Researcher: The target is a methyl-accepting transducer domain-containing protein from Bacillales: MQALNEQTGMIHNKTLEMSHMVQELNGSSNEIKNVIEIVKTIANQTNLLALNSAIEAARAGAHGKGFAVVADEVRKLADETKASVEQIASLIEESNAVTNDVVAAIEQIQALMHIGKKENEKLMVAFEGISTNVESTINDFQSVSQQISTLSTVIATMGSSSEQLEESASILDQTIQNF

The starting minibinder is: SRMVRRMRRINRKIQRSIKTLERILRRMRRIGAPFLAGLARGTEELIADLKGEKSLIEQLIALM

Backbone model:
């Protein structure tokens, strides 16, 4: 009984730890989704600024060549950032799918623990019934032991009575013969 | 288990994404243009959040 209660308590505590970690992971994933949208917005704005800069570099002709190199590098960075962020969004969705599977597993464990708790309650009731029956049986044995003691006394008295009858018969037989 | 293998694969991909973002961030800082400052801060925040996500996934694996 105590070992079963300890095992159930340990599993319950582990389930709570897993639920807490899943909750933290969900929060982290939601924060990442928010930051992804912000970064996408900034990347698009940066791309537009780079385009405008490239147009101005073209209008400056030879004088704008160095500026054009910088504008092109900024445009590439914005594009690379956006591509990387979209790849990360896909990873977050994959992580969410796994998290949902963990939640389902936790819920299954909790359902099994509820069933086990109910079975343990049934066992406790059964043990109470067994304890009551054992107590009653001990009382019955005490009563039977007393009855056996009484029977022993009666048997001893019957033996004494039989001896008295045997002696009385002997005396009676002798009396008849003196006649 | 199947879930642990999937989580480890996700973490490896997250680590690769962190490295890619770190390279991009270094290029932004090298250029130093003021209008890149917002994008650099956003990228830096995302790197930090991804490292946190990776750590949480590792902790969840350890419980399993």
């Amino acid at each position: 009984m105590q070992a079963l209660n300890e095992q159930t308590g340990m599993i319950h505590n582990k389930t709570l730890e897993m639920s807490h970690m899943v909750q933290e992971l969900n929060g982290s994933s939601n924060e990442i989704k928010n930051v992804i949208e912000i970064v996408k917005t900034i990347a698009n704005q940066t791309n537009l600024l780079a385009l405008n800069s490239a147009i101005e570099a073209a209008r400056a002709g030879a004088h704008g060549k160095g500026f054009a190199v910088v504008a092109d590098e900024v445009r590439k960075l914005a594009d690379e950032t956006k591509a990387s962020v979209e790849q990360i969004a896909s990873l977050i969705e994959e992580s969410n799918a796994v998290t949902n599977d963990v939640v389902a597993a936790i819920e299954q464990i909790q359902a099994l623990m509820h069933i086990g708790k109910k079975e343990n309650e049934k066992l406790m009731v059964a043990f109470e019934g067994i304890s009551t029956n054992v107590e009653s049986t001990i009382n019955d044995f005490q009563s039977v032991s007393q009855q056996i003691s009484t029977l022993s006394t009666v048997i001893a008295t019957m033996g004494s009575s039989s001896e008295q009858l045997e002696e009385s018969a002997s005396i009676l037989d002798q009396t008849i013969q003196n006649f | 288990s199947r879930m642990v293998r999937r989580m480890r694969r996700i973490n490896r991909k997250i680590q690769r994404s962190i490295k890619t973002l770190e390279r991009i961030l270094r290029r932004m800082r090298r250029i130093g243009a003021p209008f890149l400052a917002g994008l650099a801060r956003g990228t830096e925040e995302l790197i930090a959040d991804l490292k946190g996500e990776k750590s949480l996934i590792e902790q969840l694996i350890a419980l399993m």

How does it sit?

Modeller: Its two helices lie along the helical target. The first runs from the target's V102 to E73, with salt bridges to D101, E94, E80 and E73. The second returns past L49 and V35 to M18, making mostly nonpolar contacts. All structures and binding changes here are computational predictions, not observations.

Researcher: What does replacing the binder's I with H at position 10 do?

Modeller: Predicted affinity is far lower. I10, in the first helix, rests against the target's E94, S95 and V98, whereas the mutant cannot be placed reliably. A polar ring probably fits poorly where a branched hydrocarbon sits.

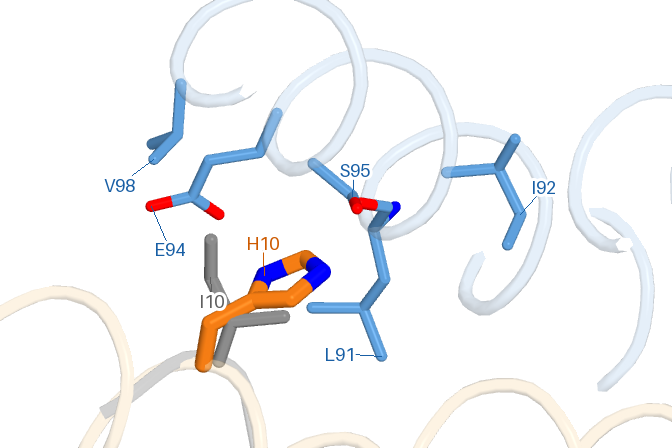
I to H at position 10, overlaid on the earlier pose, with the old side chain gray, the new orange, and target residues including E94, S95 and V98 blue. These views use one predicted model apiece and draw its polar contacts as dashes; the description keeps to bonds found in a majority of the models.

Researcher: And L to A at position 56?

Modeller: This mutant is much less likely to bind, by the model. From the second helix, L56 covers the target's M21, E24 and L25. Alanine is presumably too short to do so, and no dependable binding arrangement emerges.

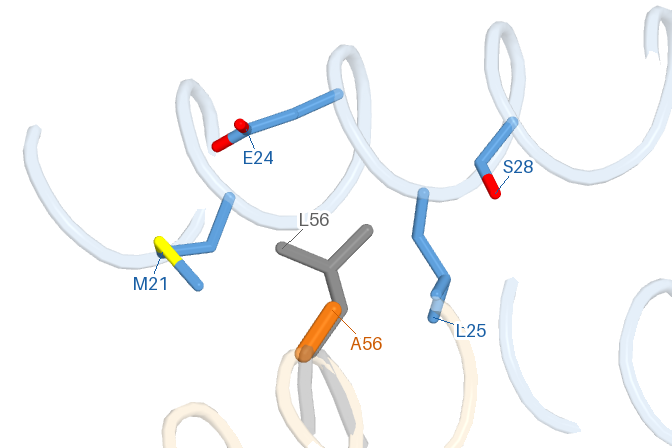
L to A at position 56, with target M21, E24, L25 and S28.

Researcher: What about I to Y at position 31?

Modeller: The replacement is predicted to be beneficial, making this the running best. Both side chains meet the target's E73 from the end of the first helix. The ring may offer a broader surface, but the unchanged contact leaves the cause open.

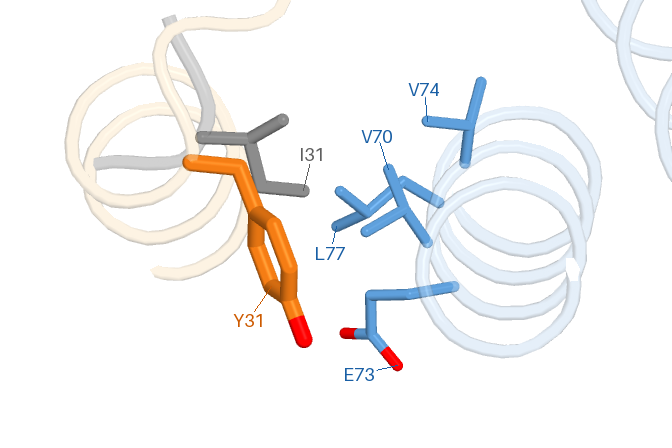
I to Y at position 31, with target V70, E73, V74 and L77.

Researcher: With Y31 in place, how does T to A at position 43 fare?

Modeller: It is predicted to be strongly deleterious. T43, in the second helix, only grazes the target's V39 and T81, yet the mutant has no convincing placement. Such light contacts do not explain so large an effect.

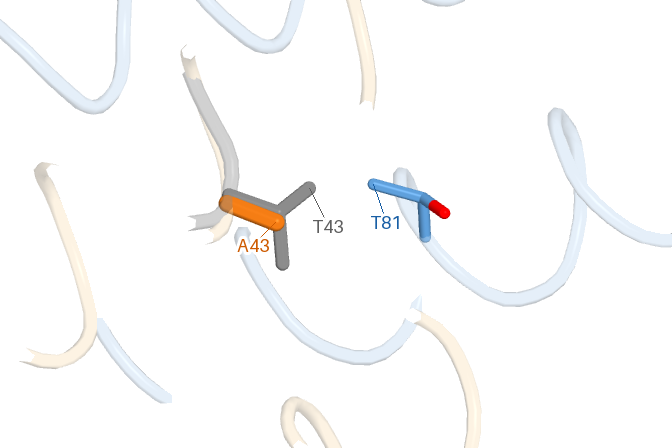
T to A at position 43, with target T81.

Researcher: What happens with L to Q at position 63?

Modeller: Predicted affinity falls sharply. Near the binder's end, L63 lies against the target's E17, M18 and M21, while its backbone hydrogen-bonds to K14. The mutant's position on the target is uncertain, perhaps because a polar amide suits the methionines poorly.

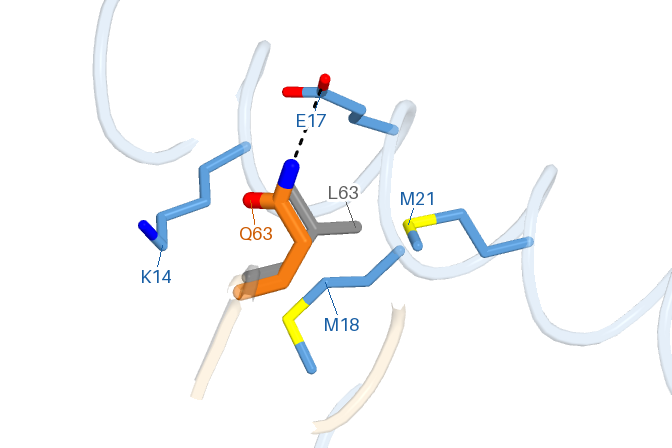
L to Q at position 63, with target K14, E17, M18 and M21.

Researcher: And M to L at position 7?

Modeller: By the model, this mutant is more likely to bind, and it becomes the running best. Either residue touches the target's V98 from the first helix. Leucine's lower flexibility may help, though the contacts show no gain: the binder's I10 loses V98, and its K13 loses the salt bridge to E94.

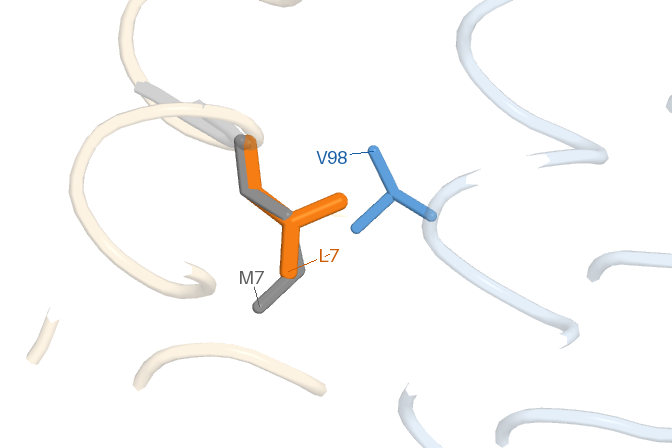
M to L at position 7, with target V98.

Researcher: What does E to K at position 53 do on that background?

Modeller: Predicted affinity is higher, so K53 joins Y31 and L7 in the running best. In the second helix, glutamate touches the target's L25 and I32 and hydrogen-bonds to S28 and S29. Lysine keeps I32 and S29, trading the others for I92 and a hydrogen bond to S95. Its reach and positive charge may suit this acidic target. The binder's K13 also regains its salt bridge.

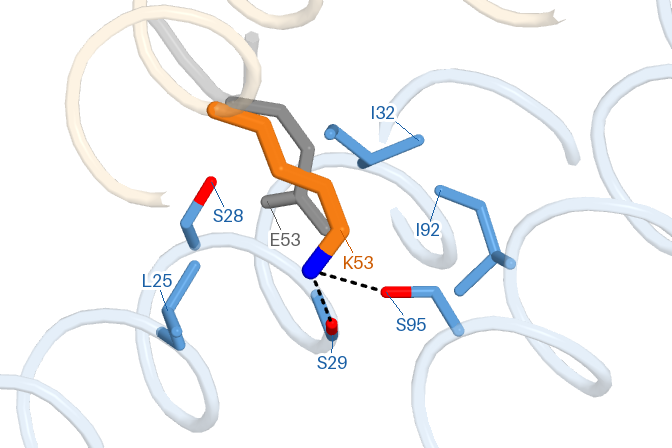
E to K at position 53, with target S28, S29, I32, I92 and S95.

Researcher: How about K to F at position 13?

Modeller: That is predicted to be deleterious. From the first helix, lysine both leans on the target's L91 and pairs with E94. Phenylalanine keeps only the L91 contact, so the missing charge is a plausible cause.

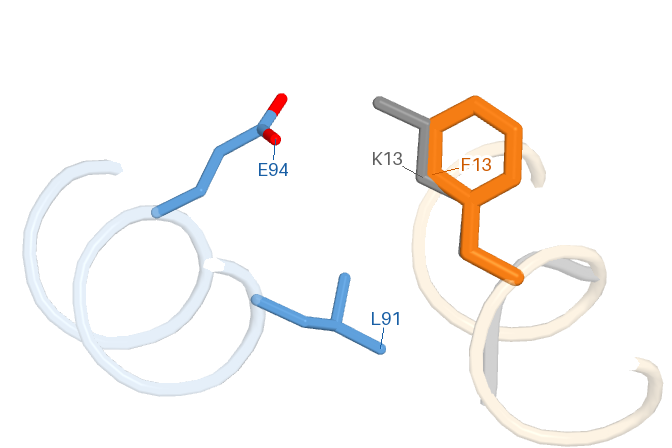
K to F at position 13, with target L91 and E94.

Researcher: And L to V at position 60?

Modeller: Predicted affinity is about the same, so leucine stays. Late in the second helix, it touches the target's M18 and L25, while valine touches M21 and L25. The binder's L56 loses M21 and its M64 gains V102, suggesting that the packing merely rearranges.

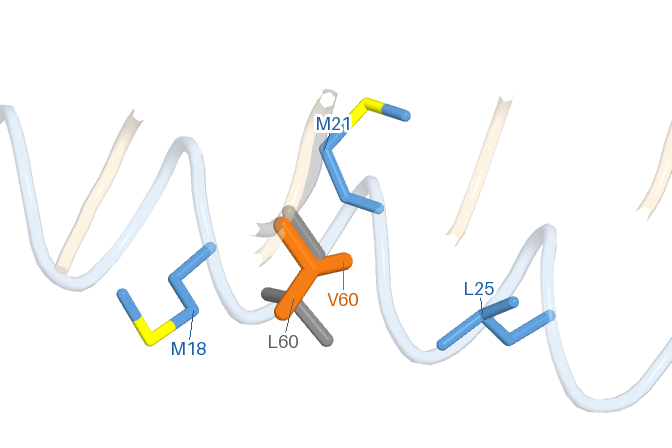
L to V at position 60, with target M18, M21 and L25.

Researcher: What about L to M at position 60?

Modeller: This is predicted to be neutral too, and is not kept. Methionine retains the target's L25 and exchanges M18 for M21 and V22, with contacts shifting around the binder's K53, L63 and M64. The site seems to accept nonpolar chains of varied shape.

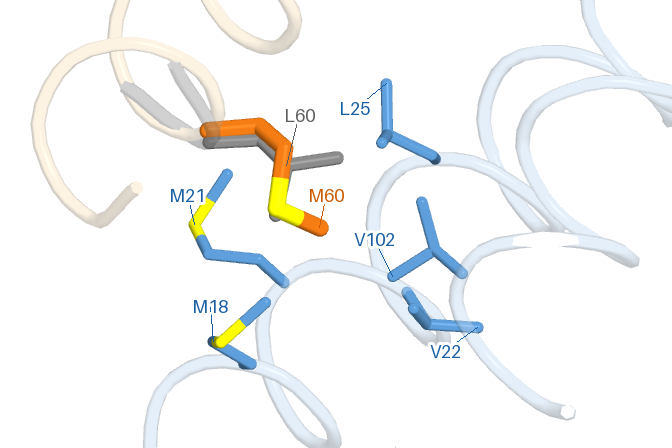
L to M at position 60, with target M18, M21, V22 and L25.

Researcher: How does A to I at position 33 fare?

Modeller: The mutant is about as likely to bind as the running best, by the model. In the binder's loop, alanine brushes the target's V74, while isoleucine settles against V70. That peripheral contact apparently adds little, and alanine remains.

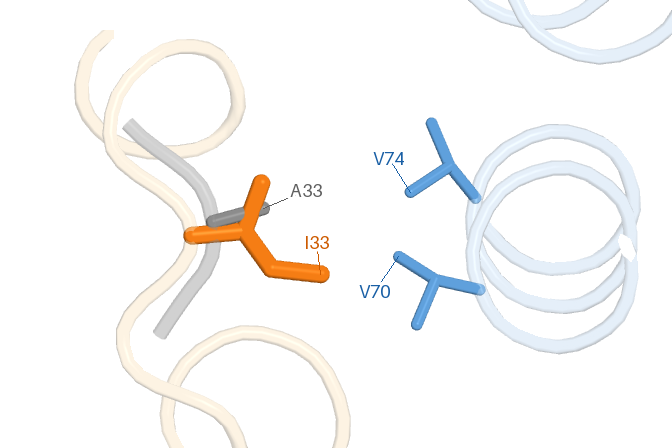
A to I at position 33, with target V70 and V74.

Researcher: And F to M at position 35?

Modeller: Predicted affinity barely moves, so F35 stays. At the start of the second helix, both residues meet the target's V74. Methionine adds L49, and the binder's L36 gains L77, but these may only compensate for losing the ring.

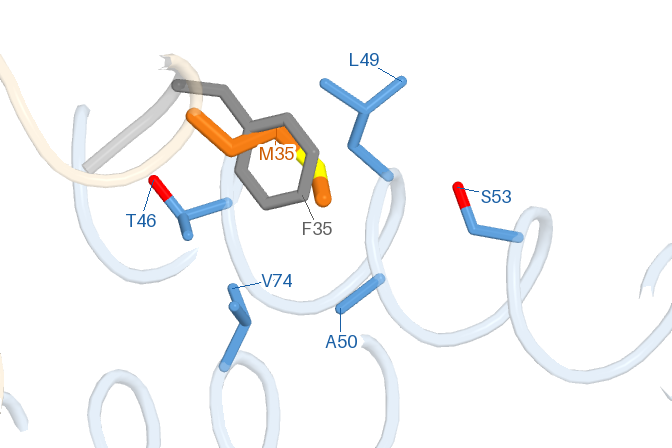
F to M at position 35, with target residues including L49 and V74.

Researcher: What comes of R to Q at position 27?

Modeller: The replacement is predicted to be neutral and is not carried forward. Glutamine still touches the target's L77 but lacks arginine's salt bridges to E73 and E80. The binder's R23, one turn back along the first helix, picks up E80, possibly offsetting the loss.

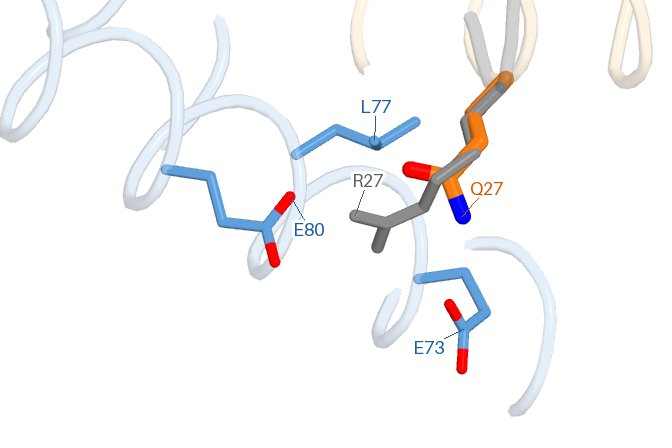
R to Q at position 27, with target E73, L77 and E80.

Researcher: And G to R at position 52?

Modeller: Predicted affinity is essentially unchanged, and glycine is retained. It makes no lasting target contact from the second helix. Arginine only skims the target's E24 and S28, probably too loosely to matter.

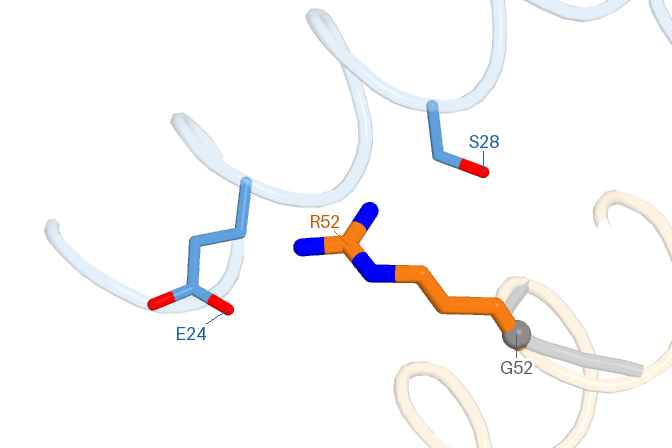
G to R at position 52, with target E24 and S28.

Researcher: What does L to F at position 21 do?

Modeller: The model makes this mutant less likely to bind. In the first helix, leucine rests on the target's I88. Phenylalanine also reaches S84 and V85, but the binder's L46 loses the target's I36 and V85. The ring may crowd out its neighbour's packing.

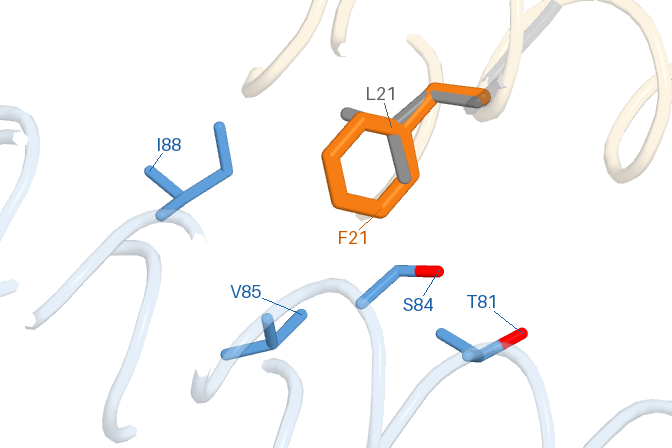
L to F at position 21, with target T81, S84, V85 and I88.

Researcher: Which design is best overall?

Modeller: The one carrying L7, Y31 and K53, which has a confidently modelled interface and far higher predicted affinity than the start: SRMVRRLRRINRKIQRSIKTLERILRRMRRYGAPFLAGLARGTEELIADLKGKKSLIEQLIALM

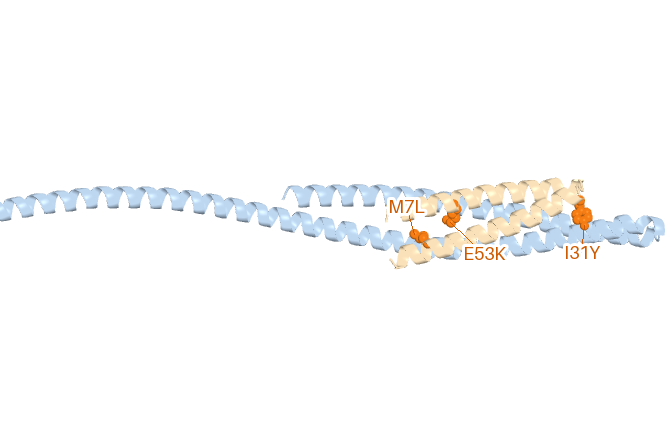
The final complex, target pale blue and binder pale orange, with side chains that differ from the start as orange spheres.

Researcher: What does this target want from a binder?

Modeller: The predictions favor nonpolar side chains along both helices: isoleucine at binder position 10 and leucine at 7 against the target's V98, and leucines at 56 and 63 over the patch around its M21. They also favor tyrosine at 31 beside the target's E73, lysine at 53 reaching S29 and S95, and lysine at 13 pairing with E94. Threonine at 43 is worth keeping, for unclear reasons.

Positions 27, 33, 35, 52 and 60 tolerate the replacements tried. The predictions argue against polar side chains at 10 or 63, alanine at 43 or 56, and a bulky ring at 13 or 21. An extra contact seems worth little if it disrupts packing nearby.